# Nanobody changes against a HicB-like antitoxin

Target, a HicB-like antitoxin domain-containing protein: MLDTNKREFYVVIERDEDGYYVGEVPQLKACYSQGETIDELMSNIKEVIELCLEEETNVNLPGFVGIQKVVI

Starting nanobody: QVQLVESGGGLVQAGGSLRLSCAASESISSIYSMGWFRQAPGPEREFVATITLTNDRTYYRNSVKGRFTISRDNAKNTVYLQMNNMKPEDTAVYYCAAQFASSLRRAGDADYWGQGTQVTVSS

A model of the two together, with the target as the first chain:
Amino acid sequence: MLDTNKREFYVVIERDEDGYYVGEVPQLKACYSQGETIDELMSNIKEVIELCLEEETNVNLPGFVGIQKVVI
Amino acid sequence: QVQLVESGGGLVQAGGSLRLSCAASESISSIYSMGWFRQAPGPEREFVATITLTNDRTYYRNSVKGRFTISRDNAKNTVYLQMNNMKPEDTAVYYCAAQFASSLRRAGDADYWGQGTQVTVSS
Repeated sequence: MLDTNKREFYVVIERDEDGYYVGEVPQLKACYSQGETIDELMSNIKEVIELCLEEETNVNLPGFVGIQKVVI
Repeated sequence: QVQLVESGGGLVQAGGSLRLSCAASESISSIYSMGWFRQAPGPEREFVATITLTNDRTYYRNSVKGRFTISRDNAKNTVYLQMNNMKPEDTAVYYCAAQFASSLRRAGDADYWGQGTQVTVSS
């Protein structure tokens, strides 16, 4: 039985050449947004996530395992 | 399928102003973000400005901040780019773009493109 009380998404954040924070959600297809601050980005990306979850291309998603850091 | 039609391009003297329009074939209330990109001679379209249509938040390329303003009119299904204090380096083909579910920041993000309108700034 799936845990229906939680939906958790990761946002991968970078800062672009114009100084905006840009975020992408690796668990969803074509789910990204931006903000002038990380707080603004997080507000915007929540809205985008909800829209992406309404699209059929994101209904049956592959299992997301996680994000792993590698140090060189 | 959304069709985007740009208008308002043309020739302007440095320091002058132009206003671009992008009319959508459908209500823009179903579109998450719209924006403008431009292409000077060269292979890549560069980001100019975008507006998030759910909350009217706007984002600009640094070189146009304070000179360009993006806005929308839902009743006309249209997004505008007001370009003031124009410079020769603003010369390009300007493209309107739309994205249904995510923001527009890079050219590869767009779901739909307009045909482009030429803007030429003479010195």

The target site combines a helical face (Glu40, Asn44, Glu47, Val48, Leu51, Glu55), strand residues (Asp16, Tyr20, Glu24, Tyr32 to Gly35) and nearby loops. Numbering is sequential along each chain, and both chains have a Tyr32.

All structures and binding effects here are computed from modelled interfaces, not measured. Each mutant is compared with the parent sequence, the best design so far.

## Tyr32Arg + Arg105Leu

Problem: Binder Tyr32 hydrogen-bonds to target Glu47 and rests against Val48 and Leu51. Binder Arg105 forms salt bridges with target Asp16 and Asp18. What do arginine and leucine do here?

Solution: The mutant is expected to be a much weaker binder, with no reliable pose. Losing both hydrophobic cover and charge pairing may explain this.

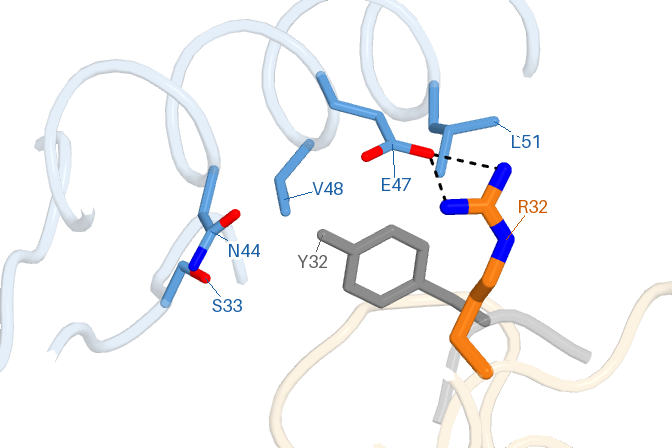
Tyr32Arg near target Glu47, Val48 and Leu51, with the old side chain gray, the new orange and target residues blue. The close-ups each come from a single predicted structure, whose polar contacts are dashed; the text goes by what most predictions agree on, which may be fewer bonds.

## Tyr59Glu + Leu104Asp

Problem: Binder Tyr59 lies against target Tyr20, Gln34 and Gly35 and hydrogen-bonds to Glu40 and Asn44. Binder Leu104 grazes target Gln34. How do two acids fare?

Solution: They are computed to be highly unfavorable, and placement is uncertain. The acidic site probably repels added negative charge.

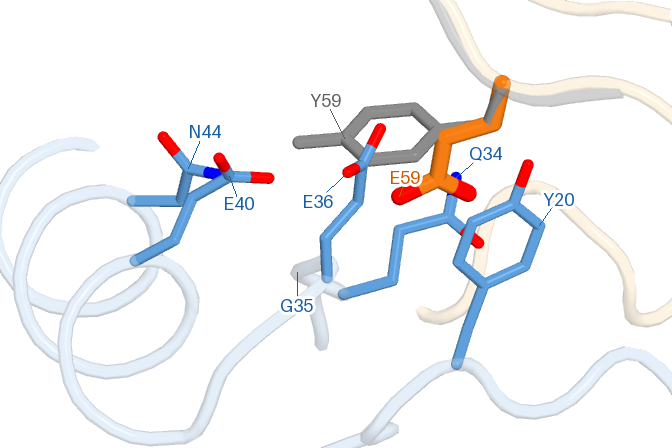
Tyr59Glu, laid onto the parent's pose, near target Tyr20, Glu40 and Asn44.

## Tyr59Phe + Ser102Gln

Problem: Binder Tyr59 loses the hydroxyl facing target Glu40 and Asn44. Binder Ser102, which touches target Tyr32 and hydrogen-bonds to its backbone and Ala30's, grows longer. What follows?

Solution: The mutant ranks lower and has no dependable pose. Phenylalanine cannot supply the hydroxyl's bonds, and glutamine may crowd the target backbone.

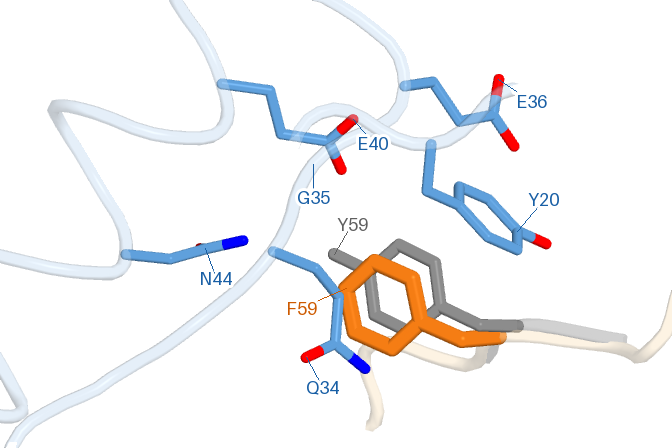
Tyr59Phe near target Tyr20, Glu40 and Asn44.

## Ser103Arg + Leu104Arg

Problem: Binder Ser103 pairs backbone to backbone with target Tyr32, touches Ser33 and hydrogen-bonds to Gln34, which binder Leu104 brushes. What do two arginines bring?

Solution: This is a far poorer predicted binder that cannot be placed confidently. Bulk against the strand may outweigh any charge attraction.

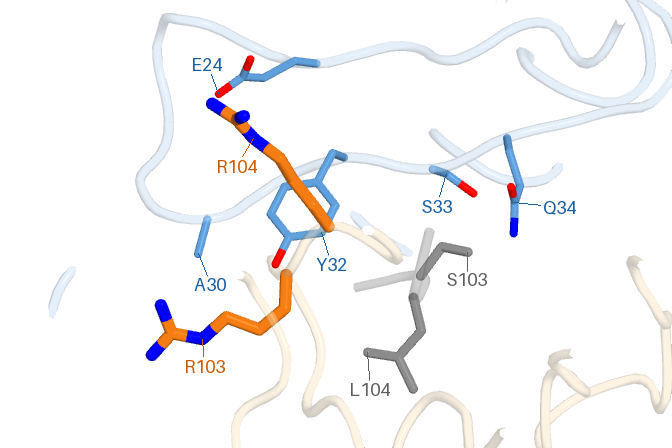
Ser103Arg + Leu104Arg, laid onto the parent's pose, near target Glu24, Tyr32 and Gln34.

## Ser103Pro + Arg105Tyr

Problem: Binder Ser103 bonds to target Tyr32 and Gln34, and binder Arg105 to target Asp16 and Asp18. How do two rings compare?

Solution: The pair is predicted to be harmful, leaving the pose unresolved. Tyrosine cannot form salt bridges, a plausible cause, though proline's share is unknown.

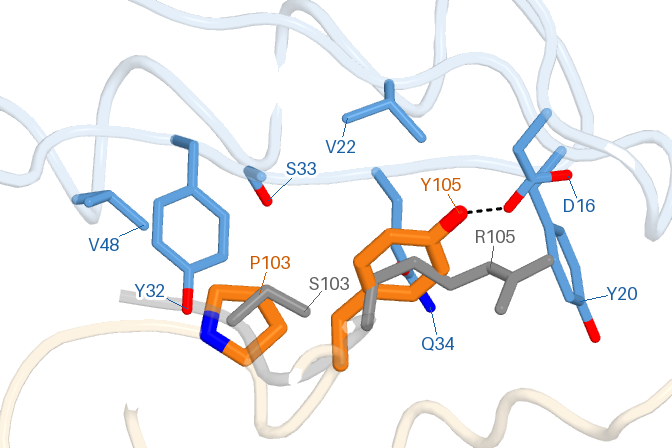
Ser103Pro + Arg105Tyr near target Asp16, Tyr32 and Gln34.

## Ser103Trp + Arg105Gln

Problem: Binder Ser103 sits along target Tyr32 to Gln34, while binder Arg105 pairs with target Asp16 and Asp18. What about tryptophan and glutamine?

Solution: The mutant ranks far lower, with no trustworthy pose. Tryptophan is probably too large, and glutamine lacks the positive charge.

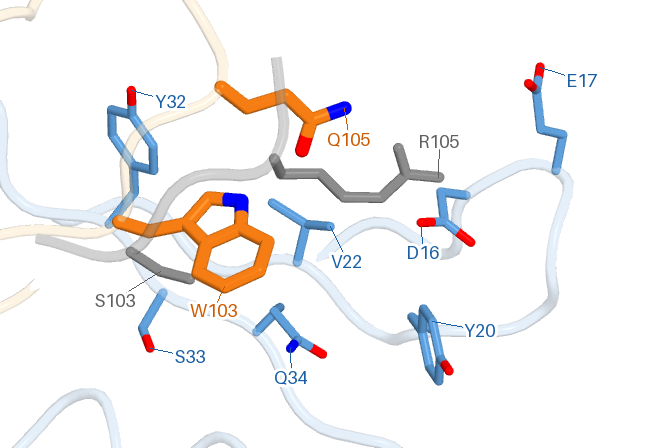
Ser103Trp + Arg105Gln near target Asp16, Tyr32 and Gln34.

## Tyr32Leu + Ser103Lys

Problem: Binder Tyr32 meets target Glu47, Val48 and Leu51, and binder Ser103 follows target Tyr32 to Gln34. What happens with leucine and lysine?

Solution: A much weaker binder is expected, and no clear pose emerges. Leucine offers less reach and no hydroxyl, while lysine may crowd the strand.

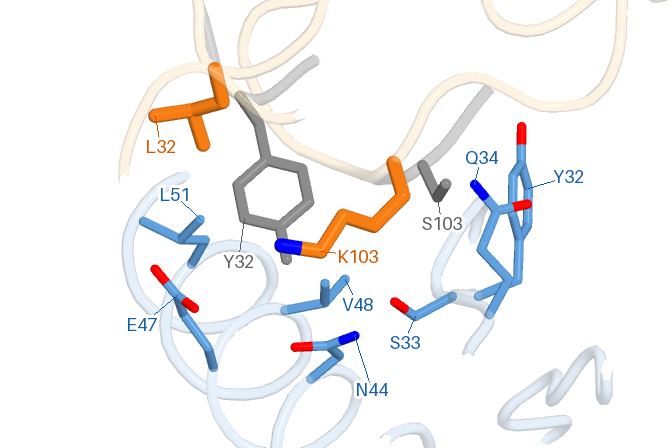
Tyr32Leu + Ser103Lys near target Gln34, Glu47 and Leu51.

## Tyr59Gly + Ser102Pro

Problem: Binder Tyr59 spans target Tyr20 to Asn44, and binder Ser102 bonds to the backbone of target Ala30 and Tyr32. How do glycine and proline fare?

Solution: They are predicted to be very harmful, and docking is uncertain. Glycine removes the ring's contact surface, and proline may distort CDR3.

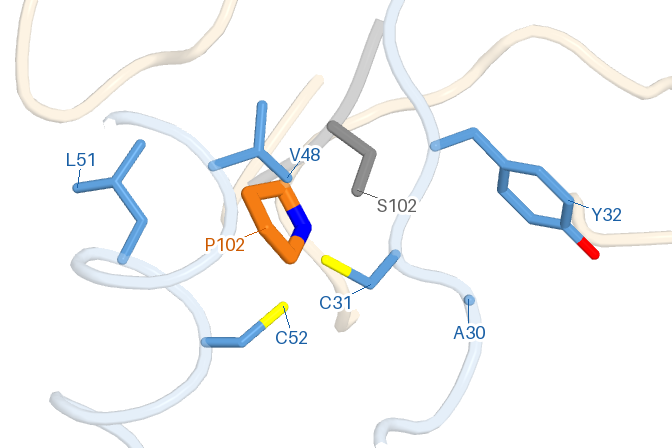
Ser102Pro near target Ala30, Cys31 and Tyr32.

## Ala101Gly + Asp109Ser

Problem: Binder Ala101 lightly touches target Val48, Leu51, Cys52 and Glu55, and binder Asp109 leans on target Tyr32. What does trimming both do?

Solution: It is predicted to be harmless, without gain, so the parent sequence stays. Gly101 still skims the target helix, Ser109 keeps the Tyr32 contact, and binder Arg61 gains a salt bridge to target Glu17. Neither old side chain seems essential.

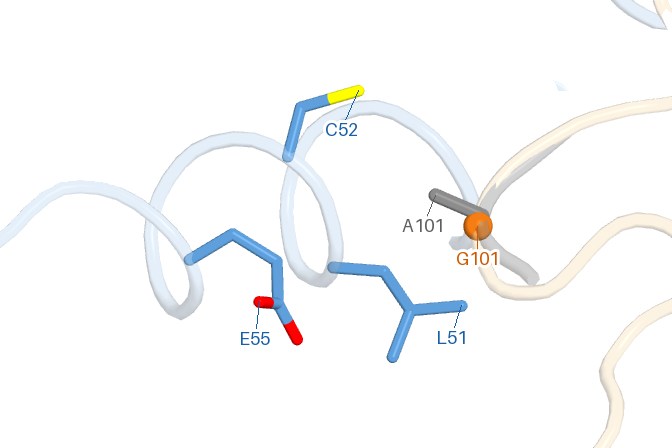
Ala101Gly near target Leu51, Cys52 and Glu55.

## Tyr32Leu + Tyr59His

Problem: Binder Tyr32 bonds to target Glu47, and binder Tyr59 to target Glu40 and Asn44. How do leucine and histidine compare?

Solution: The mutant is a much poorer predicted binder, lacking a credible pose. Both replacements are shorter and may fall short of those partners.

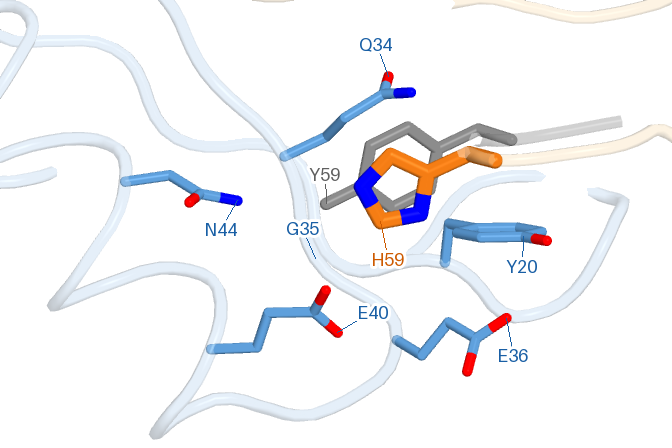
Tyr59His near target Tyr20, Glu40 and Asn44.

## Thr54Met + Arg57Lys

Problem: Binder Thr54 hydrogen-bonds to target Glu47. Binder Arg57 touches target Glu40 and hydrogen-bonds to Asn44. What do methionine and lysine do?

Solution: The mutant ranks about level and is not kept. Met54 only grazes target Glu47, and Lys57 Glu40, while binder Asn62 gains a bond to target Asp18's backbone. The lost bonds appear dispensable here.

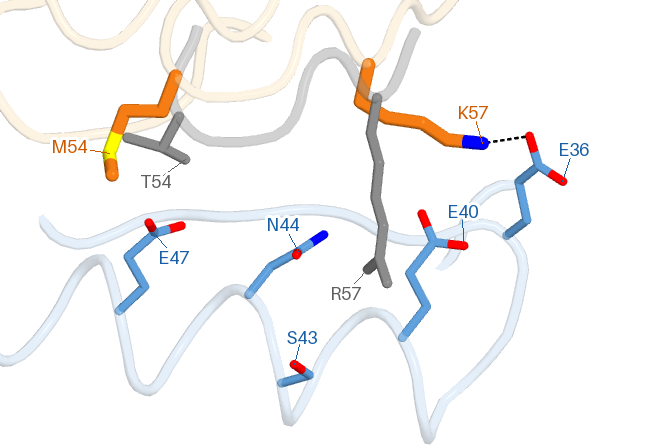
Thr54Met + Arg57Lys near target Glu40, Asn44 and Glu47.

## Thr52Leu + Gln99Arg

Problem: Binder Thr52 has no consistent target contact, and binder Gln99 hydrogen-bonds to target Tyr32. What do larger side chains do?

Solution: The mutant is expected to be a much stronger binder and becomes the parent sequence. Leu52 settles against target Asn44, Arg99 bonds to target Ala30's backbone, and binder Ser103 engages target Tyr32 more closely. Both replacements may fill unused space, but their contributions cannot be separated.

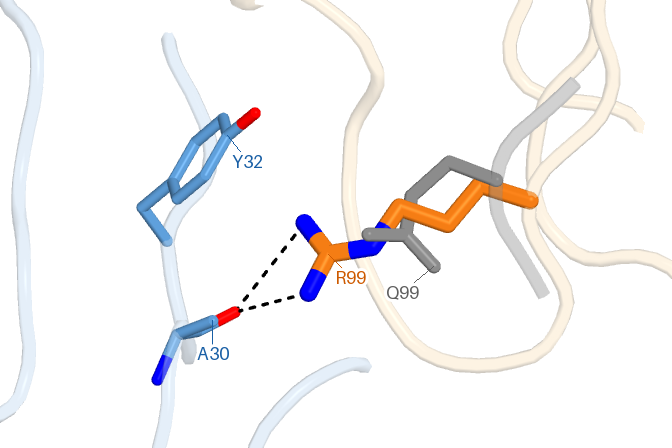
Gln99Arg near target Ala30 and Tyr32.

## Ser102Gly + Ser103Pro

Problem: Binder Ser102 bonds to the backbone of target Ala30 and Tyr32, and binder Ser103 to target Tyr32 and Gln34. What about glycine and proline?

Solution: The effect is computed to be roughly neutral, and the parent sequence stays. Gly102 loses its bonds, but Pro103 retains a backbone bond to target Tyr32 and nestles against Ser33 and Val48. Glycine's flexibility may accommodate the rigid proline.

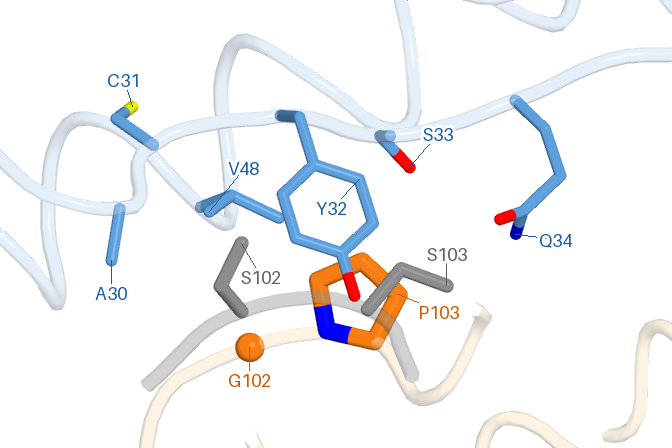
Ser102Gly + Ser103Pro near target Ala30, Tyr32 and Val48.

## Phe100Tyr + Ser103Pro

Problem: Binder Phe100 rests on target Glu55, and binder Ser103 lines target Tyr32 to Gln34. How do tyrosine and proline fare together?

Solution: This mutant ranks far lower. Tyr100 merely brushes target Leu51, Pro103 loses the Gln34 bond, and binder Ser102 and Arg105 each lose a bond to target Tyr32. Without a neighboring glycine, proline may strain the loop.

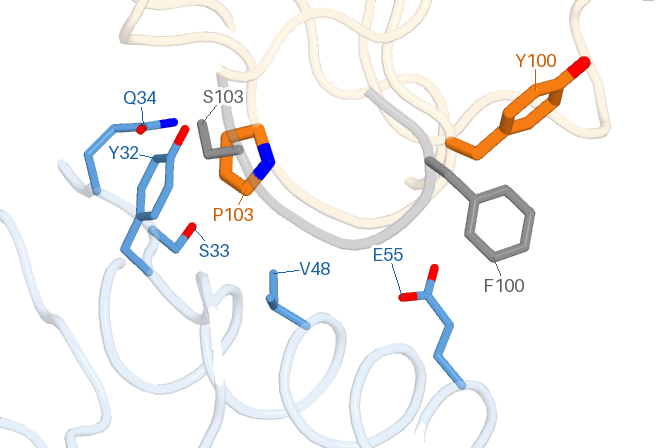
Phe100Tyr + Ser103Pro near target Tyr32, Gln34 and Glu55.

## Leu52Val + Arg57Ser

Problem: Binder Leu52 touches target Asn44, and binder Arg57 meets target Glu40 and Asn44. What does shortening both do?

Solution: It is computed to be unfavorable. Val52 only skims target Gln34, and Ser57 Glu40. Both seem too short to reach target Asn44.

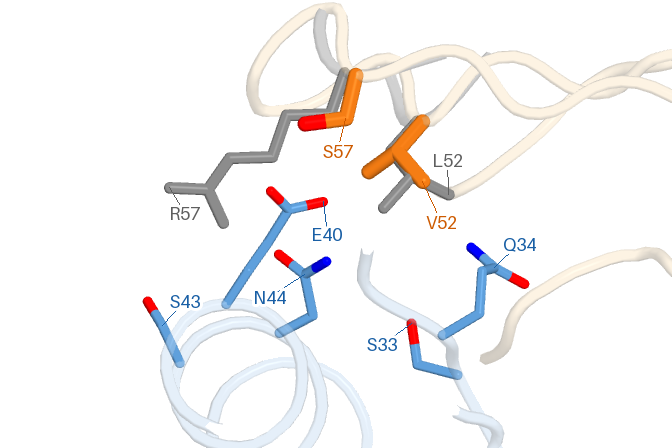
Leu52Val + Arg57Ser near target Gln34, Glu40 and Asn44.

## Thr54Lys + Asn55Leu

Problem: Binder Thr54 hydrogen-bonds to target Glu47, and binder Asn55 to target Asn44. What follows with lysine and leucine?

Solution: The mutant is expected to be a much weaker binder. Lys54 forms no salt bridge with target Glu47, and Leu55 touches Asn44 without bonding. Since Met54 was tolerated, losing Asn55 or introducing lysine seems likelier to matter than losing threonine's bond.

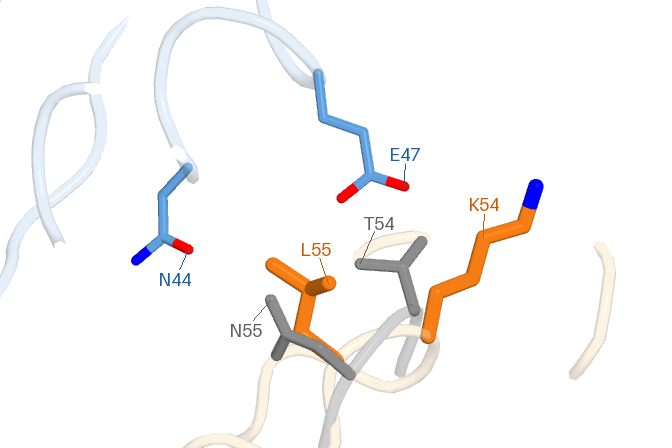
Thr54Lys + Asn55Leu near target Asn44 and Glu47.

## Ile31Phe + Phe100Tyr

Problem: Binder Ile31 makes no lasting target contact, and binder Phe100 lies against target Glu55. What do phenylalanine and tyrosine do?

Solution: The pair is predicted to be helpful and becomes the parent sequence. Phe31 stays clear of the target, Tyr100 grazes target Leu51 and Glu55, and binder Tyr32 gains a bond to target Ser33. These contacts do not clearly explain the gain.

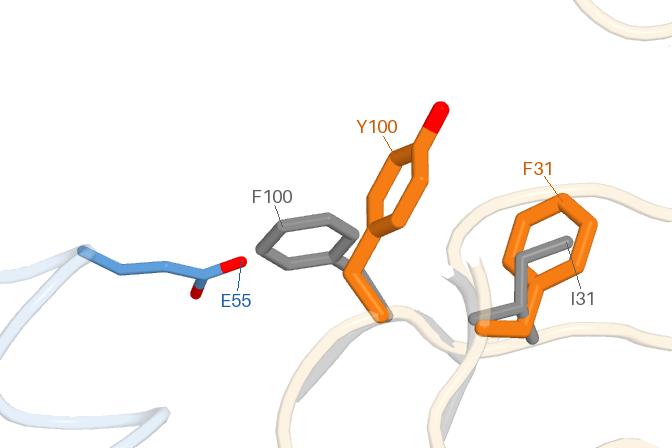
Ile31Phe + Phe100Tyr near target Glu55.

## Ser103Pro + Ala110Val

Problem: Binder Ser103 bonds to target Tyr32 and Gln34, while binder Ala110 has no regular target contact. How do proline and valine fare?

Solution: The result is a far poorer predicted binder. Pro103 touches the strand without hydrogen bonds, and binder Ser102 loses its bond to target Tyr32. Proline beside serine again seems to disturb the loop, though valine may contribute.

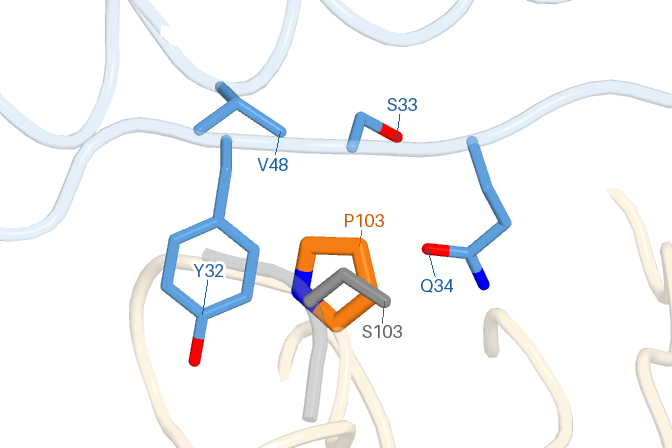
Ser103Pro near target Tyr32, Ser33 and Gln34.

## The final design

The best design carries Ile31Phe + Thr52Leu + Gln99Arg + Phe100Tyr. It is expected to be a much stronger binder than the start, with moderate confidence in its modelled interface.

Final sequence: QVQLVESGGGLVQAGGSLRLSCAASESISSFYSMGWFRQAPGPEREFVATILLTNDRTYYRNSVKGRFTISRDNAKNTVYLQMNNMKPEDTAVYYCAARYASSLRRAGDADYWGQGTQVTVSS

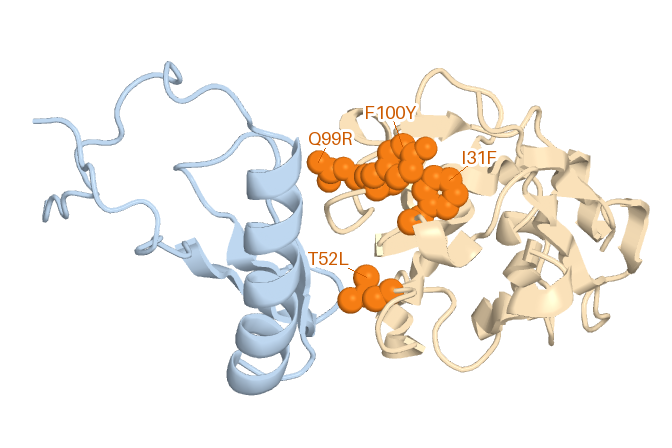
The final complex, with the target pale blue, the binder pale orange and changed side chains as orange spheres.

## What the predictions favor

Because changes came in pairs, single-position preferences are inferences. The predictions favor tyrosines at binder positions 32 and 59, offering both rings and hydroxyls: the first covers target Val48 and Leu51, and the second bridges Tyr20 to Glu40 and Asn44. Around target Asn44, they favor hydrophobic Leu52, polar Asn55 and a long basic residue at binder position 57.

In CDR3, they favor small serines at 102 and 103 along the target strand, Arg99 reaching target Ala30, and Arg105 pairing with target Asp16 and Asp18. Binder Phe31 and Tyr100 are favored together, for unclear reasons.

They disfavor added acids at binder positions 59 and 104, bulk at 103, loss of charge at 105, and Pro103 unless Gly102 accompanies it.